# Side-chain replacements in a minibinder against a 2Fe-2S domain protein

The target is a 2Fe-2S iron-sulfur cluster binding domain-containing protein from a Spirochaetales bacterium.

Target sequence: MIITLDLNGKEETLDIDPSLRLIHLLRNTFGLLGTKEGCLHGHCGYCLVFLNDQLVLSCLTPAFSTHRGKVVTIEGFRGTPEYYDIEKGFLEVQYTPCGFCASARVLLTHAILQETLHPTEQMIRKRFTAILCRCTDPSRLVAGVQRAAAIRRHRQHAV

Starting binder sequence: FNYFEIIQEVREKSNPEDYLLYVIAFRLHQFIVAYRRFAAEGFDAEALEKIAKVIEKILKELKKLFKNKNVSDSARQRVRDFLAAA

Backbone model:
Amino acid sequence: MIITLDLNGKEETLDIDPSLRLIHLLRNTFGLLGTKEGCLHGHCGYCLVFLNDQLVLSCLTPAFSTHRGKVVTIEGFRGTPEYYDIEKGFLEVQYTPCGFCASARVLLTHAILQETLHPTEQMIRKRFTAILCRCTDPSRLVAGVQRAAAIRRHRQHAV
Amino acid sequence: FNYFEIIQEVREKSNPEDYLLYVIAFRLHQFIVAYRRFAAEGFDAEALEKIAKVIEKILKELKKLFKNKNVSDSARQRVRDFLAAA
Repeated sequence: MIITLDLNGKEETLDIDPSLRLIHLLRNTFGLLGTKEGCLHGHCGYCLVFLNDQLVLSCLTPAFSTHRGKVVTIEGFRGTPEYYDIEKGFLEVQYTPCGFCASARVLLTHAILQETLHPTEQMIRKRFTAILCRCTDPSRLVAGVQRAAAIRRHRQHAV
Repeated sequence: FNYFEIIQEVREKSNPEDYLLYVIAFRLHQFIVAYRRFAAEGFDAEALEKIAKVIEKILKELKKLFKNKNVSDSARQRVRDFLAAA
């Protein structure tokens, strides 16, 4: 079946098998390896991407669902001021997620900051139960997300 | 309908076998909704038939999981109700 999507700001048109999962479209067809494959059952959260400005588990999302939609992966998010807010926030609190969960944690952080620039510790801890990885100190993650929020608030109010 | 938020909730509240049943049911629901969408958008019969074949494969997996003794009756009922709305 032929689909058209905006992938990281670029229009793409291609013929796909209807059984294709979005994670495999991204990784195998487009070579976008920043979206990590883990459990393939929505358990670990490593496969998070944005579809139409909402977080989705790309391992549970049919690739055809992207038809006439917008997909943003970590590669497309990486050049943005919003990415820089988060990268700087994590760096300033010495939070370094591992290579398996890092992309998902950055994108989930962005989703939180789109809802509020004043996320509470309770909100952050609850939302990040979606990503299961042993690499992360929860207190440092909370500090990093809140620091990213502060950086983004300052950037948006710069005079 | 936010599948990510629903999947997170059921993952936290379910044993592994019930969780897998919910995951397969969500996949089935997505393909049923897509079949209807693409039929309405005028996709050709060959594309719709390929989607229907994937639906049949997922349905076979779901029926197999329904027979698993470790899946709870409440999970079976929730999946029936969820898919009946599709």

All structures and binding outcomes described here come from computation, and none has been measured.

## 1. Variant F4Y

Phe4, in the binder's first helix, rests against target Leu48, Leu55, Leu57 and Ala130. With tyrosine in its place, the binder is predicted to bind more weakly, and the starting design remains the running best. Tyr4 keeps those neighbours and also reaches target Leu108, so lost contacts cannot explain the result. Its hydroxyl may be costly to bury among nonpolar side chains.

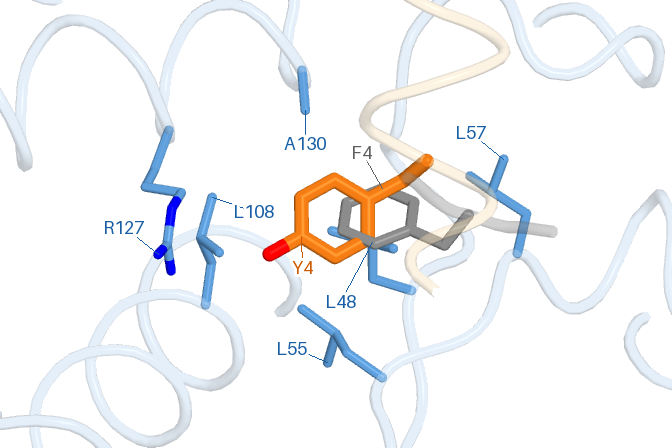
F4Y beside target Leu48, Leu55, Leu57, Leu108 and Ala130, with the old side chain gray, the new one orange and target residues blue. In every panel, a dashed line is a polar contact in that particular model; some don't hold up in repeat predictions, and the text doesn't count them.

## 2. Variant R11Q, V23Q, A34I

Binder Arg11, in the first helix, lies against target His43 and Leu132 and hydrogen-bonds to the Thr129 backbone. In the binder's second helix, Val23 meets target Leu60 and Ala34 meets target Phe64. Predicted affinity falls sharply. The variant cannot be placed reliably on the target, and the loss cannot be assigned to any one replacement.

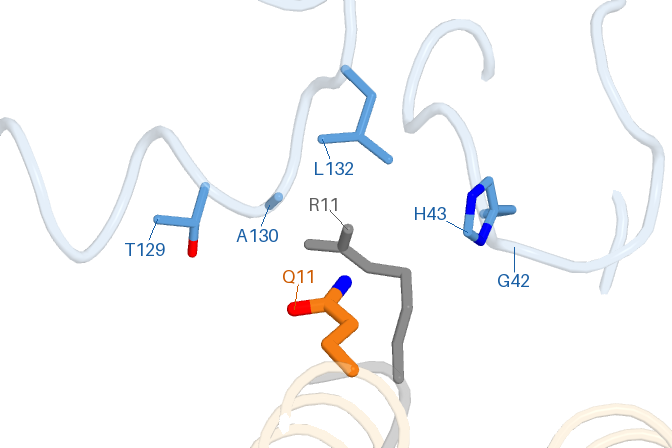
R11Q near target His43, Thr129 and Leu132, with the variant laid onto the earlier design's pose.

## 3. Variant E12N, V23I

Binder Glu12 forms a salt bridge with target Lys126 and a hydrogen bond with Thr129, while binder Val23 touches target Leu60. Predicted binding is reduced. Asn12 only grazes target Thr129, and although Ile23 still meets target Leu60, binder Ile7 no longer does. Either the missing charge pair or the extra bulk at position 23 could be responsible.

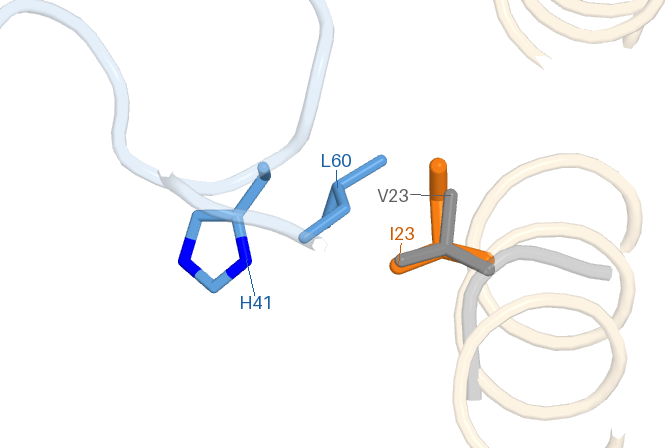
V23I with target His41 and Leu60.

## 4. Variant R11H, E12S, A47F

Binder Arg11 and Glu12 both hydrogen-bond to target Thr129, and Ala47, in the binder's third helix, just brushes target Met1. The variant is expected to be a weaker binder. His11 stays against target His43 and Leu132 but makes no backbone bond, Ser12 disengages, and Phe47 settles onto target Met1. That added packing perhaps fails to offset the first helix's lost polar bonds.

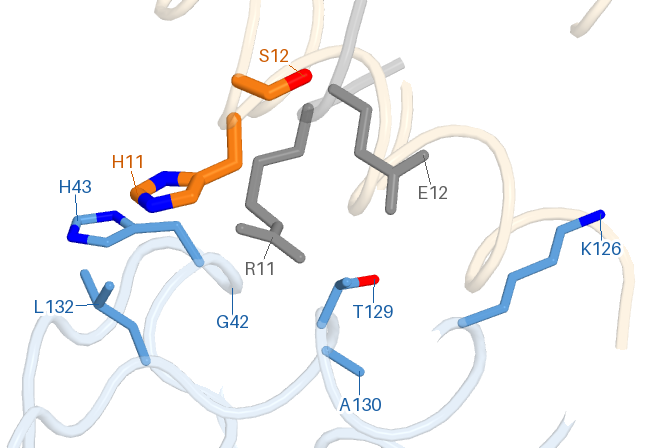
R11H and E12S near target His43, Lys126, Thr129 and Leu132.

## 5. Variant F38D, E41A, V54H

Binder Phe38 sits among target Met1, Phe64 and His67, binder Glu41 lies at the fringe of that histidine, and binder Val54 touches target Ser19. These replacements are predicted to diminish binding greatly. No dependable binding mode emerges. A carboxylate at the largely hydrophobic site of position 38 is a plausible cause, though it is not tested alone.

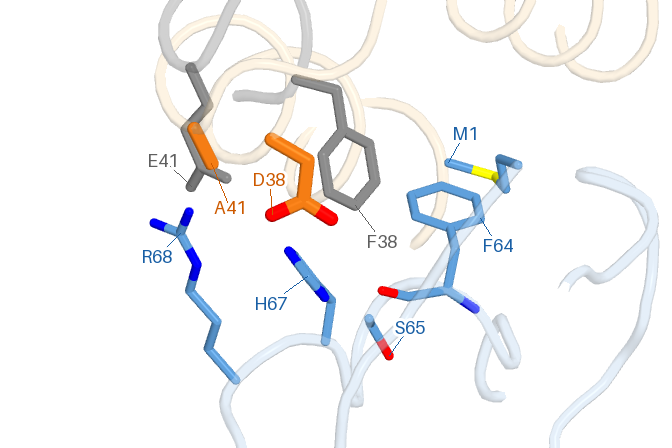
F38D and E41A near target Met1, Phe64, His67 and Arg68.

## 6. Variant I7T, R11T, R37L

Binder Ile7 contacts target Gly42, Leu57 and Leu60, while binder Arg11 and Arg37 bond to the target backbone at Thr129 and His67, respectively. The variant is predicted to bind far more weakly. Its placement is too uncertain to yield contacts, but shrinking a hydrophobic side chain while removing long hydrogen-bond donors may weaken both ends of the interface at once.

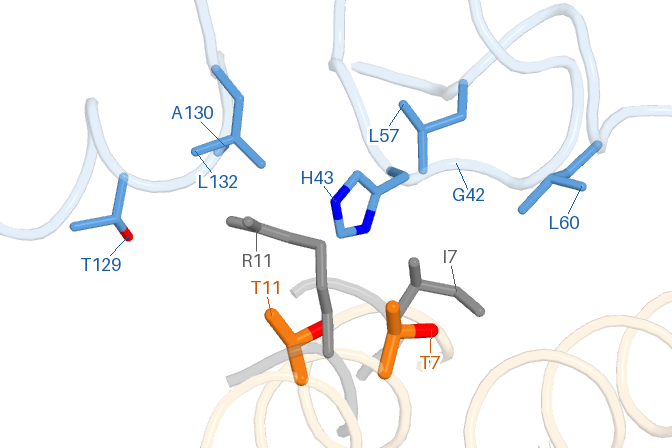
R11T and I7T near target Gly42, His43, Leu57, Leu60 and Thr129, with the variant laid onto the earlier design's pose.

## 7. Variant E12Q, Q30V, A47W

Binder Glu12 pairs with target Lys126, and binder Ala47 is marginally in touch with target Met1. Binder Gln30 hydrogen-bonds to the backbone of target Leu60 and leans on Pro62. Predicted affinity falls. Gln12 has no lasting partner, and Trp47 lies on target Met1, which binder Phe38 now leaves. Val30 keeps the proline contact but has no side-chain donor for the backbone bond, a possible source of the loss.

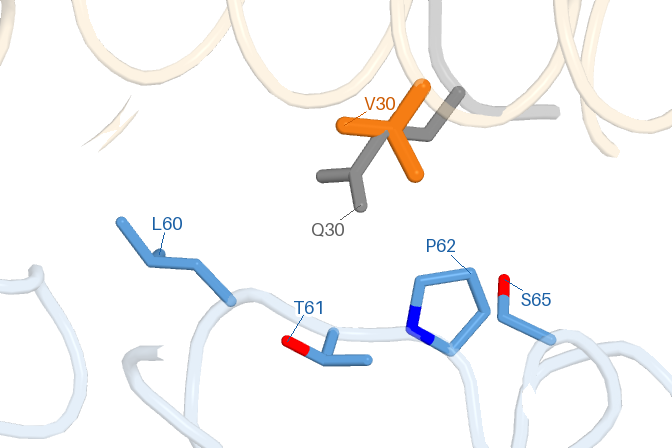
Q30V with target Leu60, Thr61, Pro62 and Ser65.

## 8. Variant I7N, F38D, E41D

Binder Ile7 and Phe38 cover separate patches of the target, around Leu57 and Phe64 respectively, while binder Glu41 skims target His67. Predicted binding is severely reduced. Asn7 makes only glancing contact with target Gly42 and His43, Asp38 holds nothing, and Asp41 scarcely reaches target Arg68. Putting polar groups at both hydrophobic patches probably accounts for much of the decline.

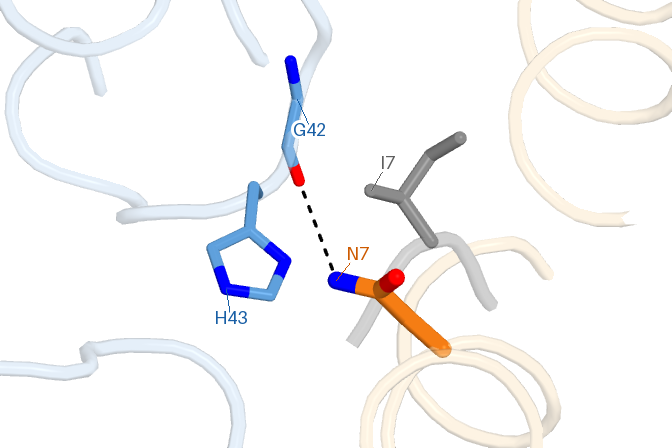
I7N near target Gly42 and His43, with the old binder laid onto the new pose.

## 9. Variant Q8D, R11M

Binder Gln8 hydrogen-bonds to target Thr129 and the Lys126 backbone and touches Ala130, while binder Arg11 bonds to the Thr129 backbone. The result is expected to be a much weaker binder. No trustworthy complex is obtained. Neither new side chain normally donates hydrogen bonds, which may leave backbone carbonyls in this part of the target without partners.

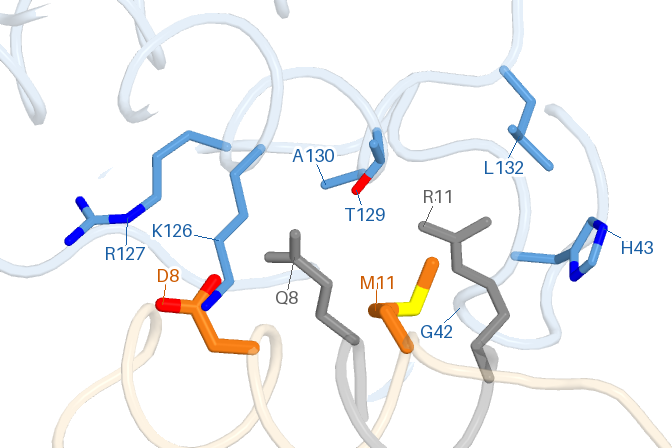
R11M and Q8D near target His43, Lys126, Thr129 and Ala130.

## 10. Variant V23S

Binder Val23 makes a nonpolar contact with target Leu60. Serine here is predicted to boost binding, and the variant becomes the running best. Ser23 lies against target His41 and hydrogen-bonds to both its side chain and its backbone, while binder Tyr19 gains contact with target His43. A small hydroxyl-bearing residue apparently suits this histidine loop well enough to outweigh the lost leucine contact.

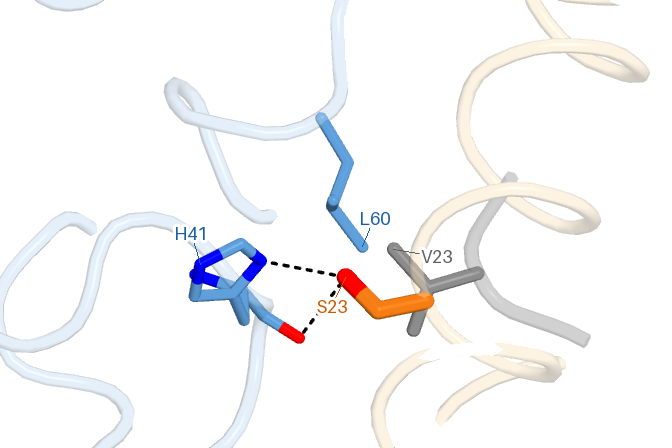
V23S with target His41 and Leu60.

## 11. Variant E12Q, F31W, F38L

In the new running best, binder Glu12 no longer has a stable target partner. Binder Phe31 touches target Ser19, Pro62 and Phe64, and binder Phe38 touches target Met1, Phe64 and His67. Predicted binding is improved, and all three replacements are carried forward.

Trp31 extends to target Arg21 and Thr61 and hydrogen-bonds to the Pro18 backbone, which phenylalanine's ring cannot do. Leu38 retains target Phe64 and His67, and Gln12 stays free. The larger indole with its NH donor is an attractive explanation, but its share is not isolated.

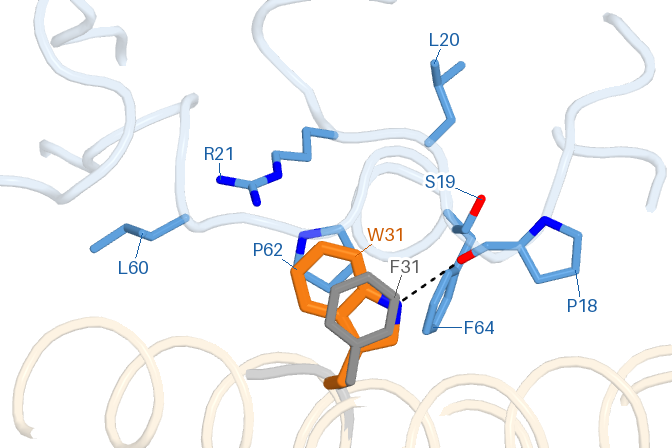
F31W with target Pro18, Ser19, Arg21, Pro62 and Phe64.

## 12. Variant R11T, W31F

Binder Arg11 now bonds to the target backbone at His43 and Thr129, and binder Trp31 spans the target surface from Pro18 to Phe64. Predicted binding is essentially unchanged, so the running best stands. Thr11 loses touch with the target, and Phe31 keeps only target Pro62 and Phe64. New contacts from binder Gln8 to the target Lys126 backbone and from binder Lys50 to target Pro18 may compensate. The result cautions against treating Arg11 or Trp31 as essential.

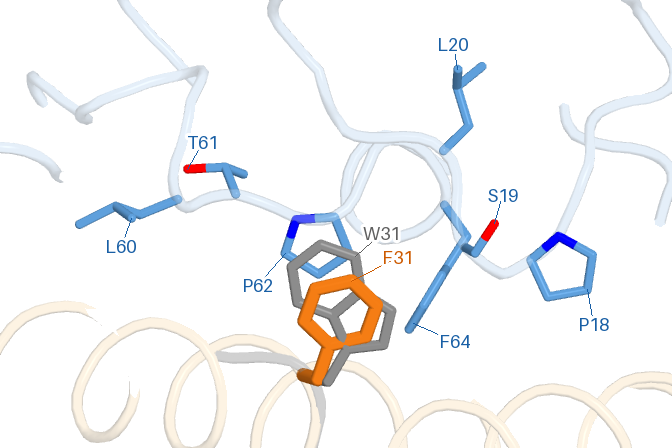
W31F with target Pro18, Ser19, Thr61, Pro62 and Phe64.

## 13. Variant F4L, F26L

Binder Phe4 contacts target Leu57 and Ala130, and binder Phe26 contacts target Leu60. Predicted affinity stays about level, and neither replacement is kept. Leu4 still meets target Leu57, and Leu26 still meets target Leu60. Both sites seem to accept a sizeable aliphatic group in place of a ring.

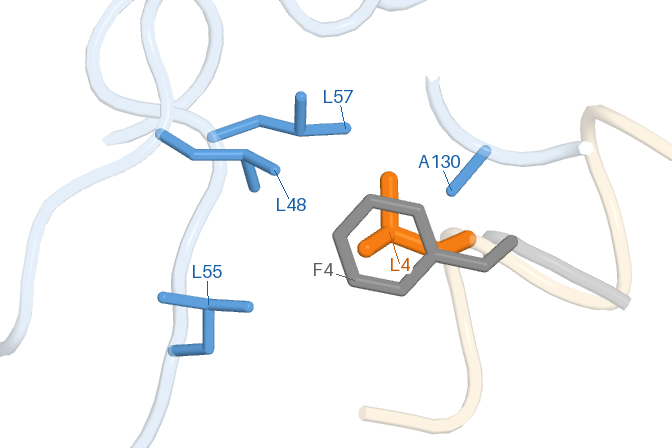
F4L with target Leu48, Leu55, Leu57 and Ala130.

## 14. Variant K57R

Lys57, in the binder's third helix, has no persistent contact with the target. With arginine there, the variant is predicted to bind about as tightly as the running best, which is retained. Arg57 is equally detached, consistent with a charge-preserving exchange away from the interface.

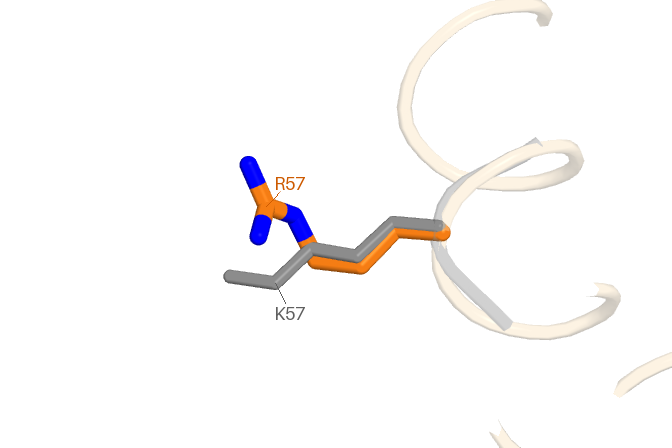
K57R, with no target residue close enough to be drawn.

## 15. Variant F4V, A34I

Binder Phe4 lies on target Leu57 and Ala130, and binder Ala34 sits against target Phe64 and Ser65. The pair is predicted to diminish binding. Val4 contacts the target strand from Leu55 to Leu57, and Ile34 adds target Pro62. Elsewhere, binder Trp31 loses its bond to target Pro18 and binder Ser23 no longer fits against target His41. Less bulk at position 4 or more at position 34 may shift how the helices sit.

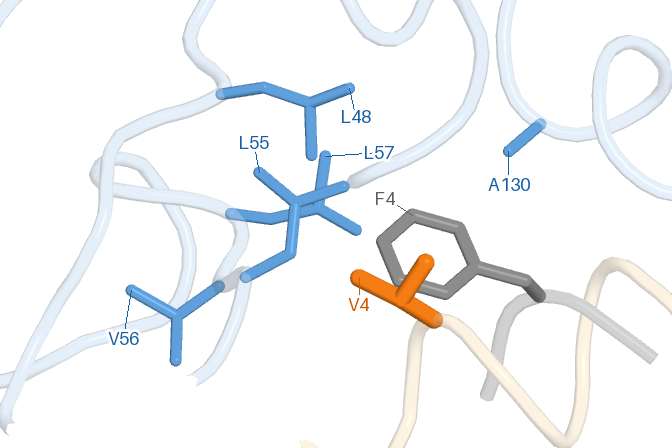
F4V with target Leu48, Leu55, Val56, Leu57 and Ala130.

## 16. Variant R11K, S74E

Binder Arg11 donates hydrogen bonds to the target backbone at His43 and Thr129, whereas Ser74, in the binder's fourth helix, is clear of the target. Predicted affinity rises, making this variant the running best. Lys11 keeps those bonds, adds one to the target Ala130 backbone, and nestles against target His43 and Leu132. Glu74 remains outside the interface. The compact ammonium group may fit among these carbonyls better than a broad guanidinium, although this variant alone cannot separate the two replacements.

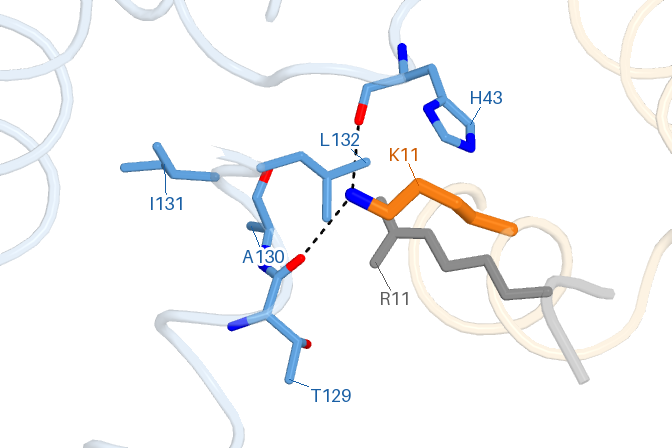
R11K with target His43, Thr129, Ala130 and Leu132, with the old binder laid onto the new pose.

## 17. Variant K11R, R27K, W31F

Binder Lys11 bridges target His43, Thr129 and Ala130, and binder Trp31 bonds to the target Pro18 backbone. Binder Arg27 touches target Leu60 and Arg21, despite sharing the latter's charge. The variant is predicted to bind more weakly. Arg11 gives up target Ala130 and Leu132, Phe31 retreats to target Pro62 and Phe64, and Lys27 loses its packing while staying near the like charge. Any of these losses could contribute.

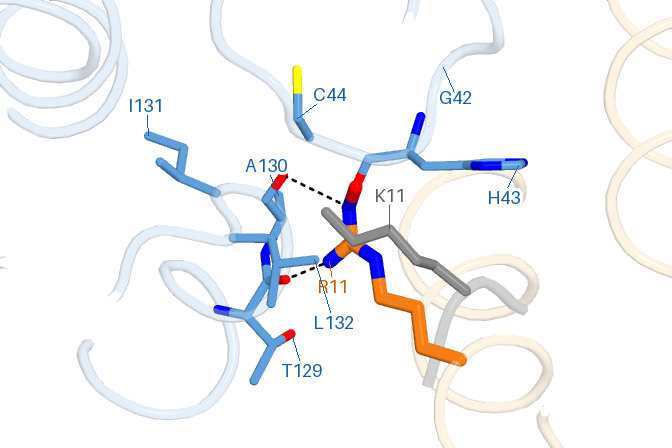
K11R near target His43, Thr129, Ala130 and Leu132, with the old binder laid onto the new pose.

## 18. Variant K11R

Binder Lys11, bonded to the target backbone at His43, Thr129 and Ala130, is here replaced alone. Predicted binding is reduced. Arg11 keeps the bonds to target His43 and Thr129 but loses the Ala130 bond and the close fit against His43 and Leu132. Because binder Glu74 is present on both sides of the comparison, the result isolates a preference for lysine, probably one of shape, since the charge is the same.

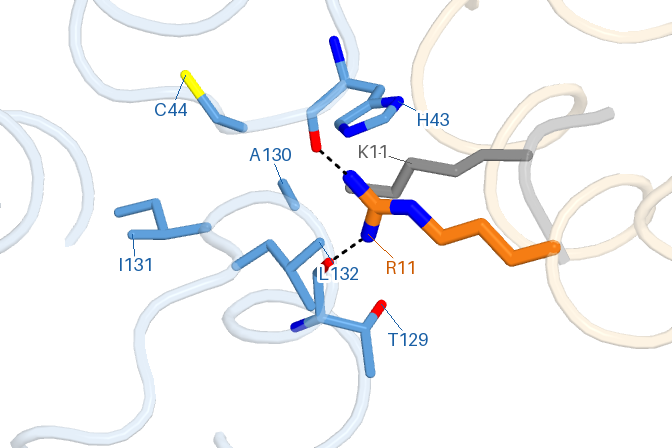
K11R with target His43, Thr129, Ala130 and Leu132.

## The final design and the target's preferences

The best design overall is variant 16, which carries R11K, E12Q, V23S, F31W, F38L and S74E. It is predicted to bind far more tightly than the starting design, and its interface is modelled with confidence.

Final binder sequence: FNYFEIIQEVKQKSNPEDYLLYSIAFRLHQWIVAYRRLAAEGFDAEALEKIAKVIEKILKELKKLFKNKNVSDEARQRVRDFLAAA

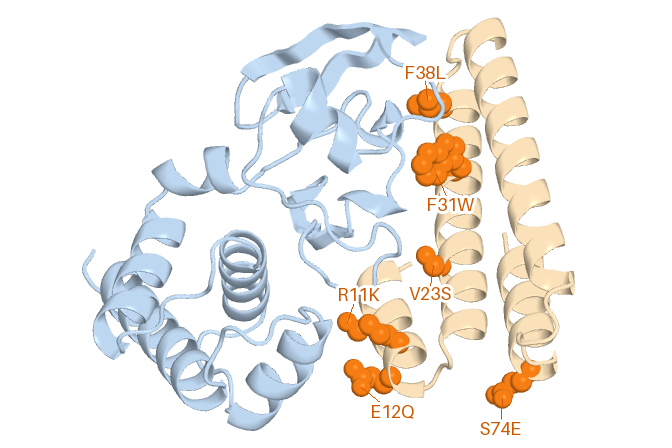
The final complex, with the target pale blue, the binder pale orange and side chains that differ from the start shown as orange spheres.

The predictions favor a binder that combines hydrophobic cover with well-placed hydrogen bonds to the target backbone. The clearest preferences, each supported by a single replacement, are serine at binder position 23 for target His41, and lysine at position 11 for the backbone of target His43, Thr129 and Ala130. Binder Tyr19, Gln30 and Arg37 add backbone bonds around target His41, Leu60 and His67, though their individual worth is untested.

The target's leucine patch around Leu57 appears to want phenylalanine or leucine at binder position 4 and a nonpolar residue such as isoleucine at position 7. Around target Pro62 and Phe64, the predictions favor an aromatic residue at binder position 31, with tryptophan making the broader contact, alanine at 34, and leucine or phenylalanine at 38. Binder positions 12, 57 and 74 lie outside the final interface.

Tyrosine at binder position 4 and arginine in place of Lys11 are best avoided, since each lowers predicted affinity on its own. Polar residues at position 7, aspartate at 8 or 38, valine at 30, isoleucine at 34 and large aromatics at 47 also warrant caution, although they appear only alongside other replacements in variants with weaker predicted binding.